# Designing a minibinder for an IS110-like transposase domain

How can a small protein grip a surface where aromatic rings lie among charged and polar side chains? It has to cover the nonpolar parts without leaving polar groups stranded. That is the problem posed by a mostly helical site on this target, a transposase IS110-like N-terminal domain-containing protein from Flavobacteriaceae.

Target sequence: MKNYLDVIGIDVSKLTIDAHIHKRTVHRVFSNTPKGYRALLSWAQTYLDEQACFFCFENTGHYSTNLSVYLSENNIDYVEESPLAIKRSVGIVRGKTDRLDSAMIARYAWLHKDELSLSSPREQSVQELGGYCLLGNSL

Starting binder, 93 residues: SNVDIDELIRLARGFNLDDEVRDKLIRIARKVKRGEELSPSEFRQIVIIANIIHADEDASKDDIRRAKEIMIEMVKGKSEEALEQLEELLEEV

Backbone model:
Amino acid sequence: MKNYLDVIGIDVSKLTIDAHIHKRTVHRVFSNTPKGYRALLSWAQTYLDEQACFFCFENTGHYSTNLSVYLSENNIDYVEESPLAIKRSVGIVRGKTDRLDSAMIARYAWLHKDELSLSSPREQSVQELGGYCLLGNSL
Amino acid sequence: SNVDIDELIRLARGFNLDDEVRDKLIRIARKVKRGEELSPSEFRQIVIIANIIHADEDASKDDIRRAKEIMIEMVKGKSEEALEQLEELLEEV
């Protein structure tokens, strides 16, 4: 596995993605669109240049899919993680909302980088998904 | 037409850019104004910053377009790769 020098945590919402570079402690919001993803990668490059890094975000299904496809198409390493796994790791739940921000996601990913596995957008688990896999299910 | 570097510097101060990113753009612009050659890395930085500016939803679309046009003039005849990427970006709405 690669030896990464930094990680970018992303809080994915319907219309926006909020990104945090862990080691540089900088953050910025982009649109949840291909234009925003390109700007996110460009912004990360201004701080990290060619340094090995990976992205981490919660799998929010509907809202995170386009980001994951974009990153994969551009050969960018990323981890999609379950919200529950992140919340258990970060401890105390905040108030009446349990939404994690990008800095918390980045910190989680950095602390667990030796345990996490890079994600793939391929339907890698069609038959591993407990019997409701696709016969090639339509996506 | 002549490259209007002073206008780019003025525009850069109005965009929603991190201070470090803005400072990089202004330093590159000043090198061009002094007639200094840019490195391959500096040409890539122009394209990188243009992508960030292009995505700025709070900035005037006219200001974004004008900044990209000036950036094109900065790289024209000097970096075909940067020119191609900036021209593609200019065509996007």
């Amino acid at each position: 596995m690669k030896n990464y020098l930094d990680v970018i945590g992303i809080d994915v919402s319907k219309l926006t993605i909020d990104a945090h570079i862990h080691k540089r402690t900088v953050h910025r919001v982009f649109s949840n669109t291909p234009k925003g993803y390109r700007a996110l990668l460009s912004w990360a490059q201004t701080y990290l240049d060619e340094q090995a890094c990976f992205f981490c975000f919660e799998n929010t299904g509907h809202y995170s899919t386009n980001l994951s496809v974009y990153l994969s198409e551009n050969n960018i390493d990323y981890v999609e993680e379950s919200p529950l796994a992140i919340k258990r790791s970060v401890g105390i739940v905040r108030g009446k909302t349990d939404r994690l921000d990008s800095a918390m996601i980045a910190r989680y990913a950095w602390l667990h980088k030796d345990e996490l596995s890079l994600s793939s957008p391929r339907e890698q688990s069609v038959q591993e998904l407990g019997g409701y896999c696709l016969l090639g299910n339509s996506l | 037409s002549n490259v209007d570097i002073d206008e780019l510097i003025r525009l850069a101060r109005g965009f929603n850019l991190d201070d470090e990113v803005r400072d990089k753009l202004i330093r590159i612009a000043r090198k061009v104004k002094r007639g200094e050659e840019l490195s391959p890395s500096e040409f890539r930085q122009i394209v990188i910053i243009a992508n960030i500016i292009h995505a700025d939803e709070d900035a005037s679309k006219d200001d974004i377009r004008r900044a990209k046009e000036i950036m094109i003039e900065m790289v024209k005849g000097k970096s075909e790769e940067a020119l191609e990427q900036l021209e593609e970006l200019l065509e996007e709405v």

All structures and binding effects here are computed, not measured.

The binder starts with helices 2 and 3 against the target, while its loop residues Asp18 and Glu92 pair with target Arg28 and Arg38. Every replacement is in the binder. Each step starts from the best design so far and is compared with it, and only improvements are kept.

1. What does Asn51→Pro + Ile52→Met + Glu57→Arg do? In helix 3, Asn51 hydrogen-bonds to target Arg38 and Ile52 rests against target Ser42 and Trp43; loop residue Glu57 grazes target Ser31. The variant ranks far lower. It has no reliable binding pose, perhaps because proline disrupts the helix, though the three effects cannot be separated.

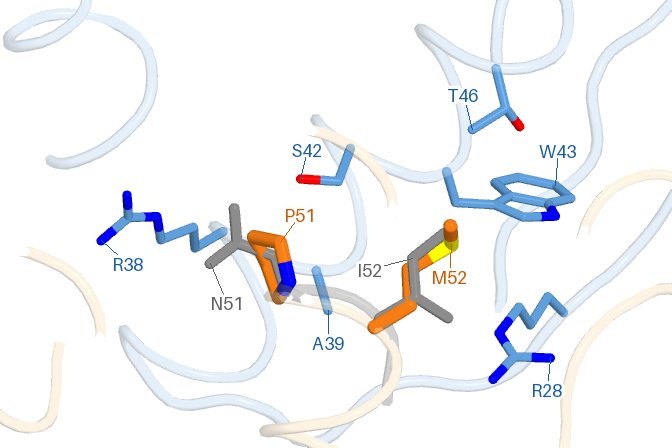
Ile52→Met and Asn51→Pro near target Arg38, Ser42 and Trp43, with old side chains gray, new ones orange and target residues blue. In every panel, a dashed line is a polar contact in that particular model; a bond that most other predictions lack is treated as absent in the text.

2. How does Lys24→Asn fare? Lys24, in helix 2, hydrogen-bonds to the backbone of target Thr46. The replacement is predicted to impair binding. Asn24 makes no lasting contact, and binder Glu20 loses its packing against target Tyr47. Asparagine is probably too short to reach that backbone.

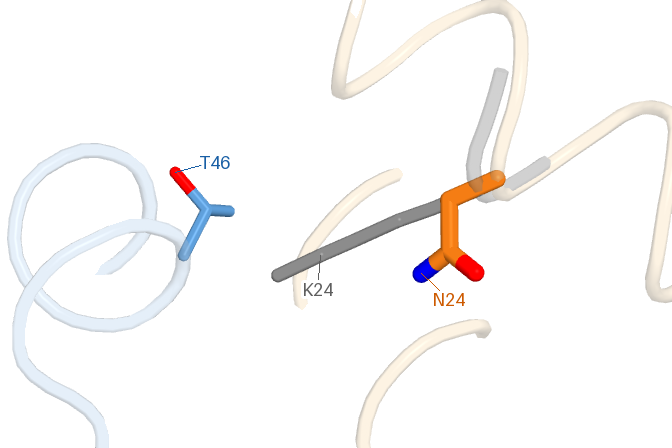
Lys24→Asn beside target Thr46.

3. What follows from Glu20→Phe + Asn51→Ala + Gln85→Glu? Glu20, in helix 2, lies against target Tyr47, Asn51 hydrogen-bonds to target Arg38, and Gln85, in helix 5, has no steady partner. The variant is a better predicted binder, and all three replacements carry forward. Phe20 packs against target Tyr47, Ala51 meets target Arg38 without the hydrogen bond, and Glu85 stays out of contact. Aromatic packing and alanine's preference for helices may both help, but neither is tested alone.

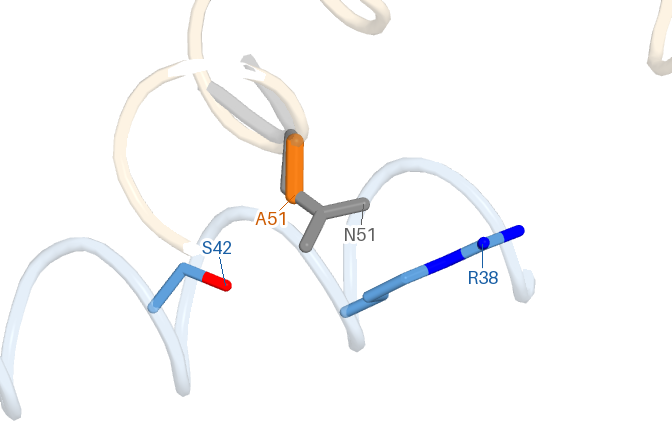
Asn51→Ala with target Arg38 and Ser42.

4. What happens with Ile52→His? Ile52 sits against target Ser42 and Trp43. The change is predicted to be strongly deleterious. No dependable pose emerges, suggesting that a polar ring substitutes poorly for isoleucine's branched hydrocarbon beside the tryptophan.

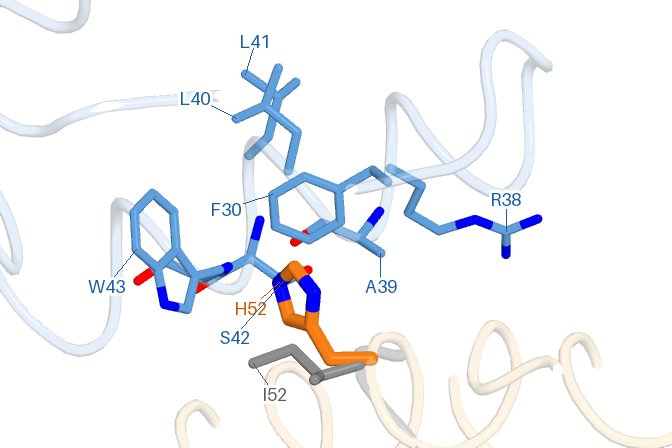
Ile52→His overlaid on the earlier pose, near target Ser42 and Trp43.

5. What is the effect of Asp18→Val? Asp18 forms a salt bridge with target Arg28 and hydrogen bonds with target Trp43 and Tyr47. The variant is far inferior by the score, and its placement is uncertain. Valine's side chain can make none of these bonds, which likely explains the loss.

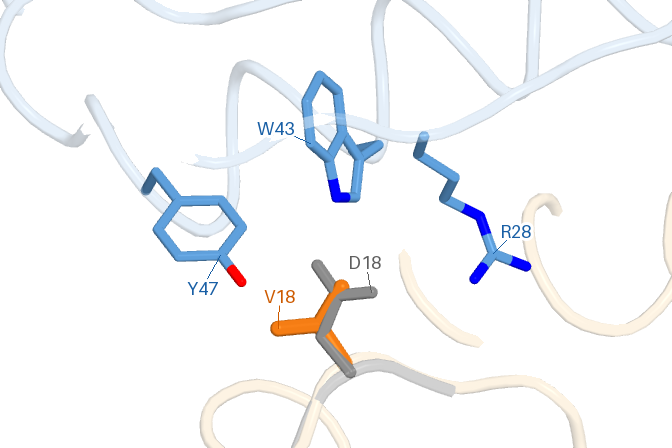
Asp18→Val overlaid on the earlier pose, with target Arg28, Trp43 and Tyr47.

6. How does Ala55→Gln compare? Ala55, in helix 3, nestles against target Lys35. This is a much poorer predicted binder, with no clear docking position. The site may have little room for more than a methyl group.

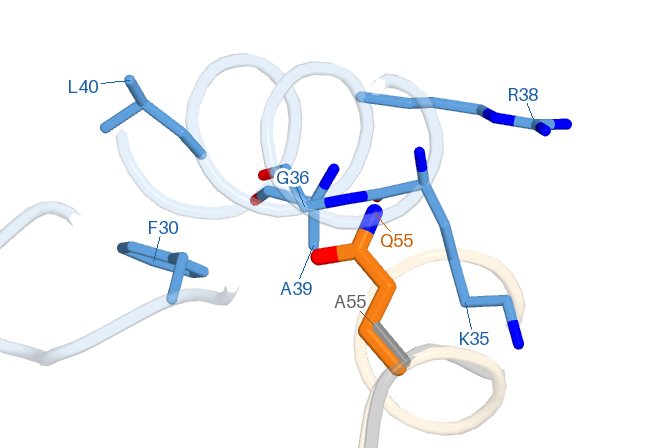
Ala55→Gln overlaid on the earlier pose, near target Lys35 and Ala39.

7. What does Ala51→Leu + Ile52→Ala + Glu92→Gln do? Ala51 touches target Arg38, Glu92 pairs with its charge, and Ile52 covers target Ser42 and Trp43. The combination ranks far lower and yields no trustworthy pose. Crowding, lost nonpolar packing and the missing charge are all possible causes.

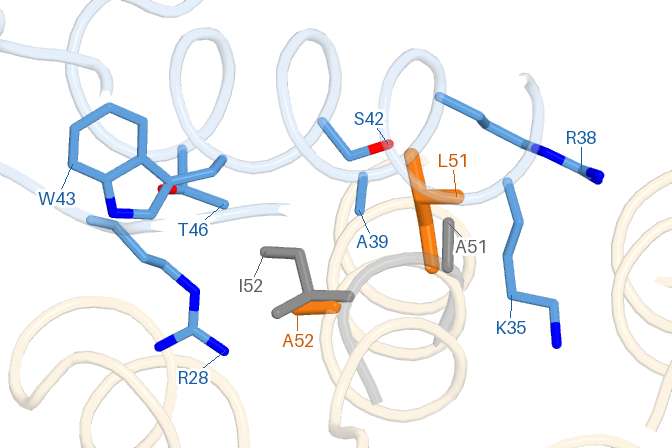
Ile52→Ala and Ala51→Leu overlaid on the earlier pose, by target Arg38, Ser42 and Trp43.

8. What comes of Arg44→Met? Arg44, in helix 3, only brushes target Gln45. The replacement is predicted to impair binding severely, and no pose is convincing. So light a contact does not explain this, although attraction to nearby target Asp49 and Glu50 may matter.

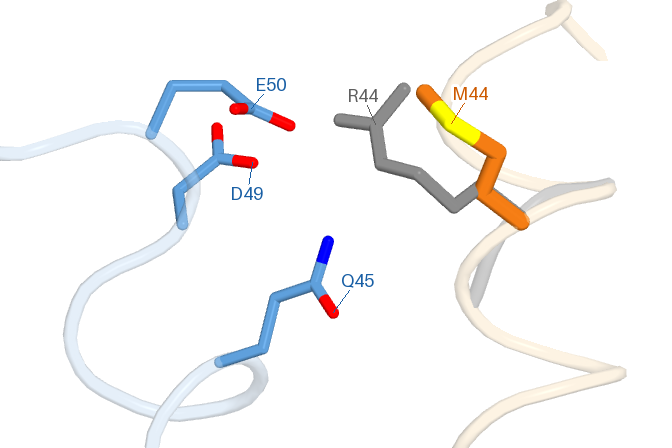
Arg44→Met overlaid on the earlier pose, with target Gln45, Asp49 and Glu50.

9. How does Leu17→Ile + Gln45→Glu + Ile52→Thr fare? Loop residue Leu17 grazes target Arg28. In helix 3, binder Gln45 skims target Gln45, Thr46 and Asp49, while Ile52 meets target Ser42 and Trp43. The variant is far inferior by the score and cannot be placed reliably. Threonine may cover less of the tryptophan, and glutamate may repel target Asp49.

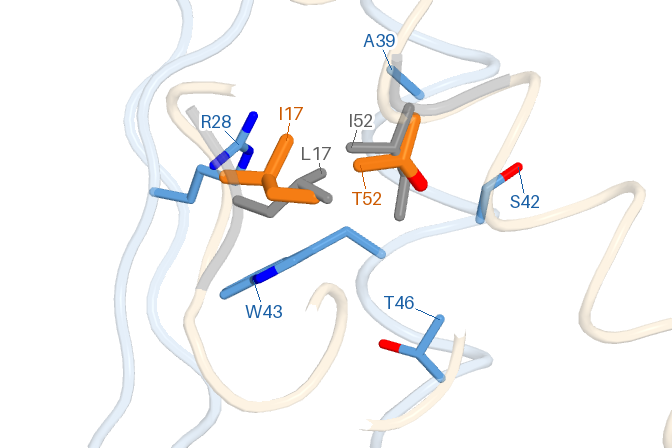
Ile52→Thr and Leu17→Ile overlaid on the earlier pose, near target Arg28, Ser42 and Trp43.

10. What happens with Phe20→Trp? Phe20 leans on target Tyr47. The change is predicted to be strongly deleterious, leaving the pose unresolved. An aromatic ring alone seems insufficient, and the larger indole may not fit.

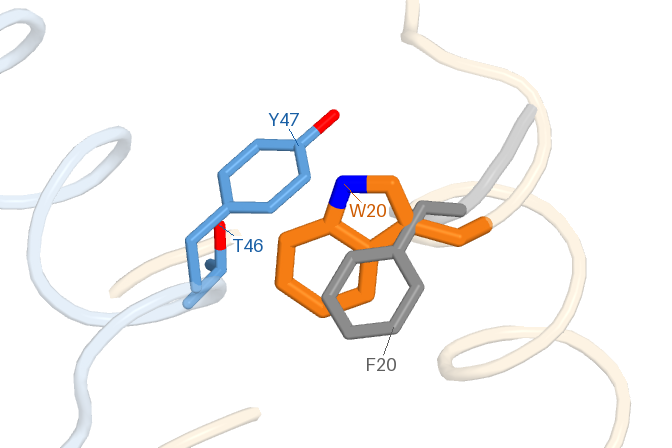
Phe20→Trp overlaid on the earlier pose, beside target Thr46 and Tyr47.

11. What follows from Asn16→Glu + Phe20→Leu + Arg44→Leu? Loop residue Asn16 hydrogen-bonds through its backbone to target Arg28, Phe20 meets target Tyr47, and Arg44 brushes target Gln45. The variant ranks far lower. It docks elsewhere, with Leu44 against target Ser89, Val90, Arg107, Tyr108 and Leu111, Leu20 grazing target Ile92, and Glu16 unpartnered. The new leucine at 44 may favor this more nonpolar patch.

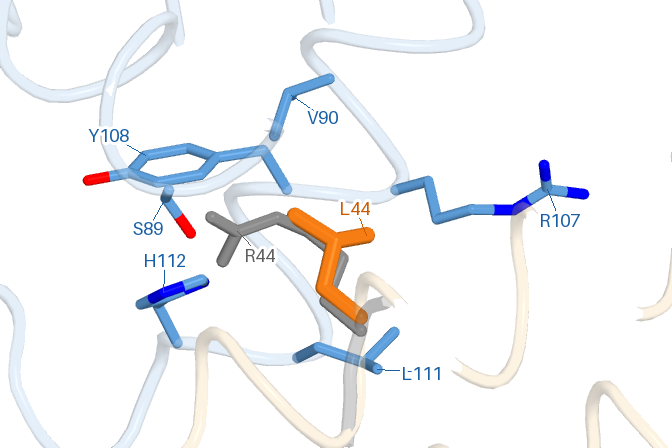
Arg44→Leu with the earlier binder overlaid, near target Val90, Tyr108 and Leu111.

12. What does Gln45→Lys + Ile48→Val + Glu92→Asn do? Binder Gln45 skims target Gln45, Thr46 and Asp49; Ile48, in helix 3, lies against target Ser42 and Gln45; Glu92 pairs with target Arg38. The result is a much poorer predicted binder without a settled pose. Losing the salt bridge could contribute, but no single replacement can be blamed.

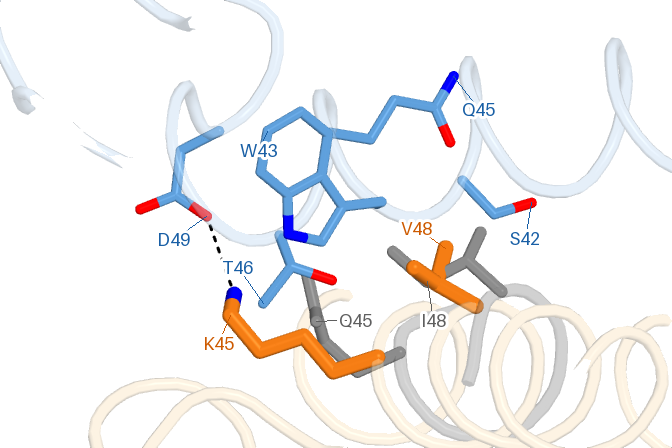
Ile48→Val and Gln45→Lys with target Ser42, Gln45 and Asp49.

13. How does Asp18→Gly + Ile48→Met + Glu92→Val compare? The two acids pair with target Arg28 and Arg38, and Ile48 contacts target Ser42 and Gln45. The set is predicted to impair binding greatly. No reliable complex emerges, plausibly because both salt bridges are removed.

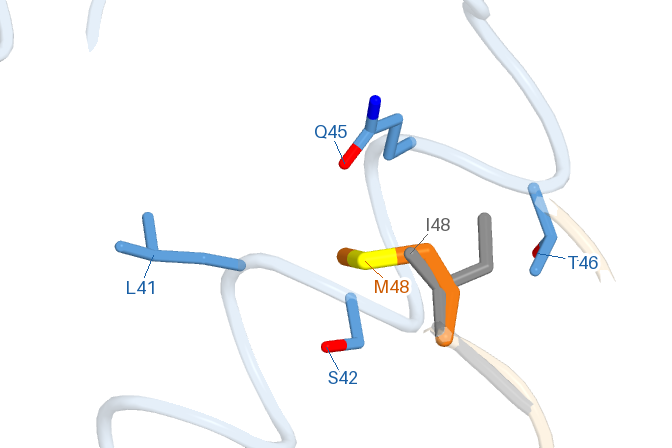
Ile48→Met overlaid on the earlier pose, near target Ser42, Gln45 and Thr46.

14. What comes of Ala55→Gln + Leu89→Phe + Glu92→Arg? Ala55 touches target Lys35, while Leu89, in helix 5, and Glu92 both meet target Arg38. The variant ranks far lower, with its pose in doubt. Gln55 was already unfavorable alone, and Arg92 may add repulsion from the target's arginine.

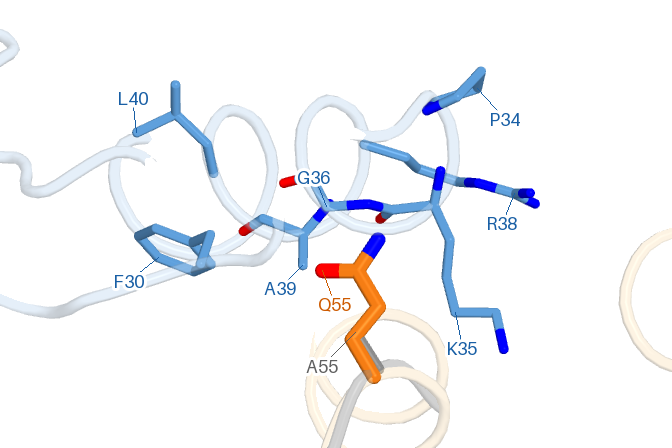
Ala55→Gln overlaid on the earlier pose, by target Lys35, Arg38 and Ala39.

15. What is the effect of Ile48→Val? Ile48 rests on target Ser42 and Gln45. The replacement is predicted to be beneficial and joins the best design so far. Val48 keeps both contacts, and binder Arg44 now packs against target Gln45. The smaller side chain may let helix 3 settle closer. Step 12 included this same replacement, showing how a combination can hide a useful change.

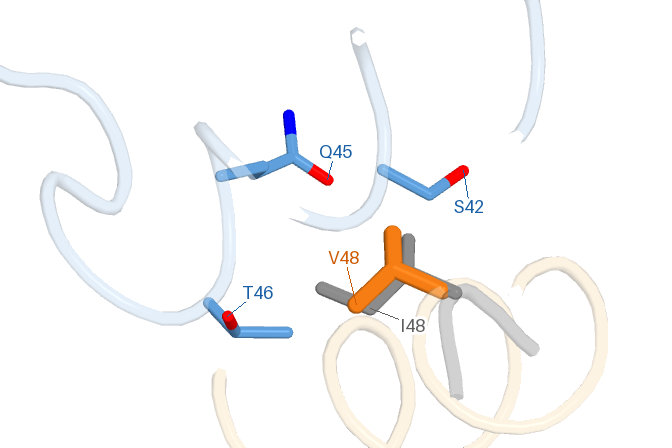
Ile48→Val with target Ser42, Gln45 and Thr46.

16. What happens with Ala55→Trp? Ala55 sits against target Lys35. The variant is far inferior by the score and has no credible pose. The bulky indole probably cannot fit where the methyl group did.

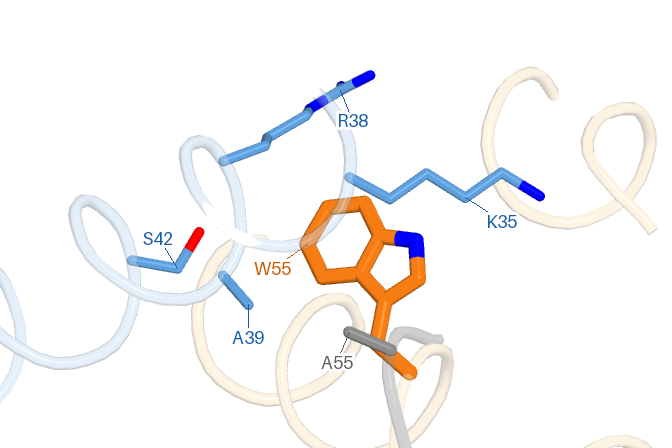
Ala55→Trp near target Lys35, Arg38 and Ala39.

17. How does Arg44→Met + Val48→Glu + Ala55→Gln fare? Arg44 now forms salt bridges with target Asp49 and Glu50, Val48 meets target Ser42 and Gln45, and Ala55 touches target Lys35. The set is predicted to be strongly deleterious. In a changed pose, Glu48 bonds to target Arg28, Trp43 and Tyr47, Met44 grazes target Arg28, and Gln55 lacks a steady contact. Glu48 thus takes the former partners of binder Asp18, suggesting that this cluster attracts a carboxylate.

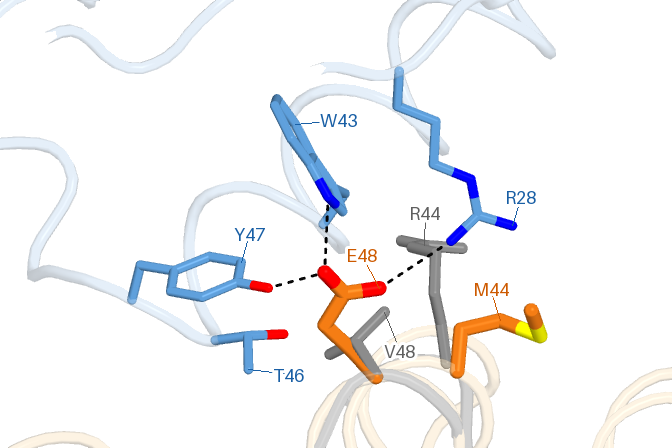
Val48→Glu and Arg44→Met with the earlier binder overlaid, near target Arg28, Trp43 and Tyr47.

18. What does Ala55→Ser do? Alanine's methyl group rests on target Lys35. The variant ranks far lower. Ser55 keeps that contact, so the contacts do not explain the drop. Burying a hydroxyl or weakening the helix might.

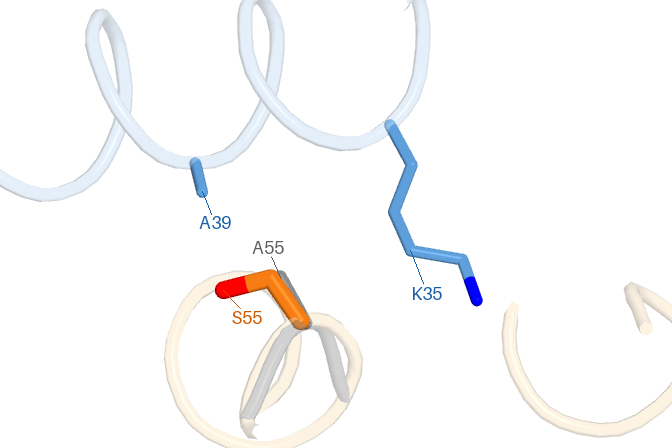
Ala55→Ser beside target Lys35 and Ala39.

19. What follows from Ala55→Tyr? Ala55 again starts against target Lys35. This is a much poorer predicted binder. Tyr55 reaches target Lys35, Arg38 and Ala39, and Val48 gains target Thr46, but binder Arg44, Ala51 and His54 lose their packing against target Gln45, Arg38 and Lys35, respectively. The ring seems to gain contacts by displacing helix 3.

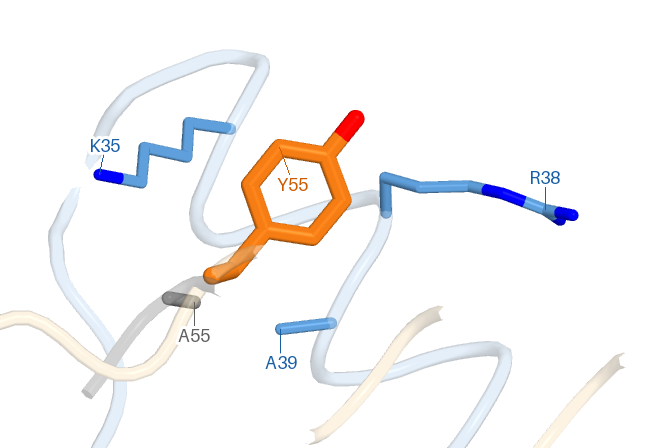
Ala55→Tyr with target Lys35, Arg38 and Ala39.

The best design overall comes from step 15 and carries Glu20→Phe + Ile48→Val + Asn51→Ala + Gln85→Glu. It ranks far higher than the start, and its interface is predicted with confidence.

Final sequence: SNVDIDELIRLARGFNLDDFVRDKLIRIARKVKRGEELSPSEFRQIVVIAAIIHADEDASKDDIRRAKEIMIEMVKGKSEEALEELEELLEEV

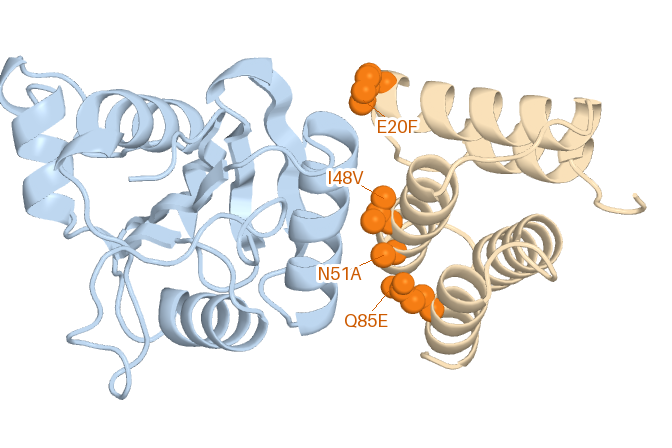
The final complex, with the target pale blue, the binder pale orange and side chains that differ from the start as orange spheres.

The predictions favor a binder with compact nonpolar side chains along the target helix and charged partners around them. On binder helix 3, that means valine at 48, isoleucine at 52 against target Ser42 and Trp43, and alanine at 55 against target Lys35. Binder Phe20, on target Tyr47, and Ala51, on target Arg38, fit this pattern, though they were gained only as part of a group.

Around this core, the predictions favor binder Asp18 for target Arg28, Trp43 and Tyr47, Lys24 for the backbone of target Thr46, and Arg44 for target Asp49 and Glu50. An acid at binder position 92 appears to suit target Arg38, although it was never changed alone. In the binder, they argue against removing these charges, enlarging Phe20 to tryptophan, putting a polar residue at 52, or growing position 55 even to serine.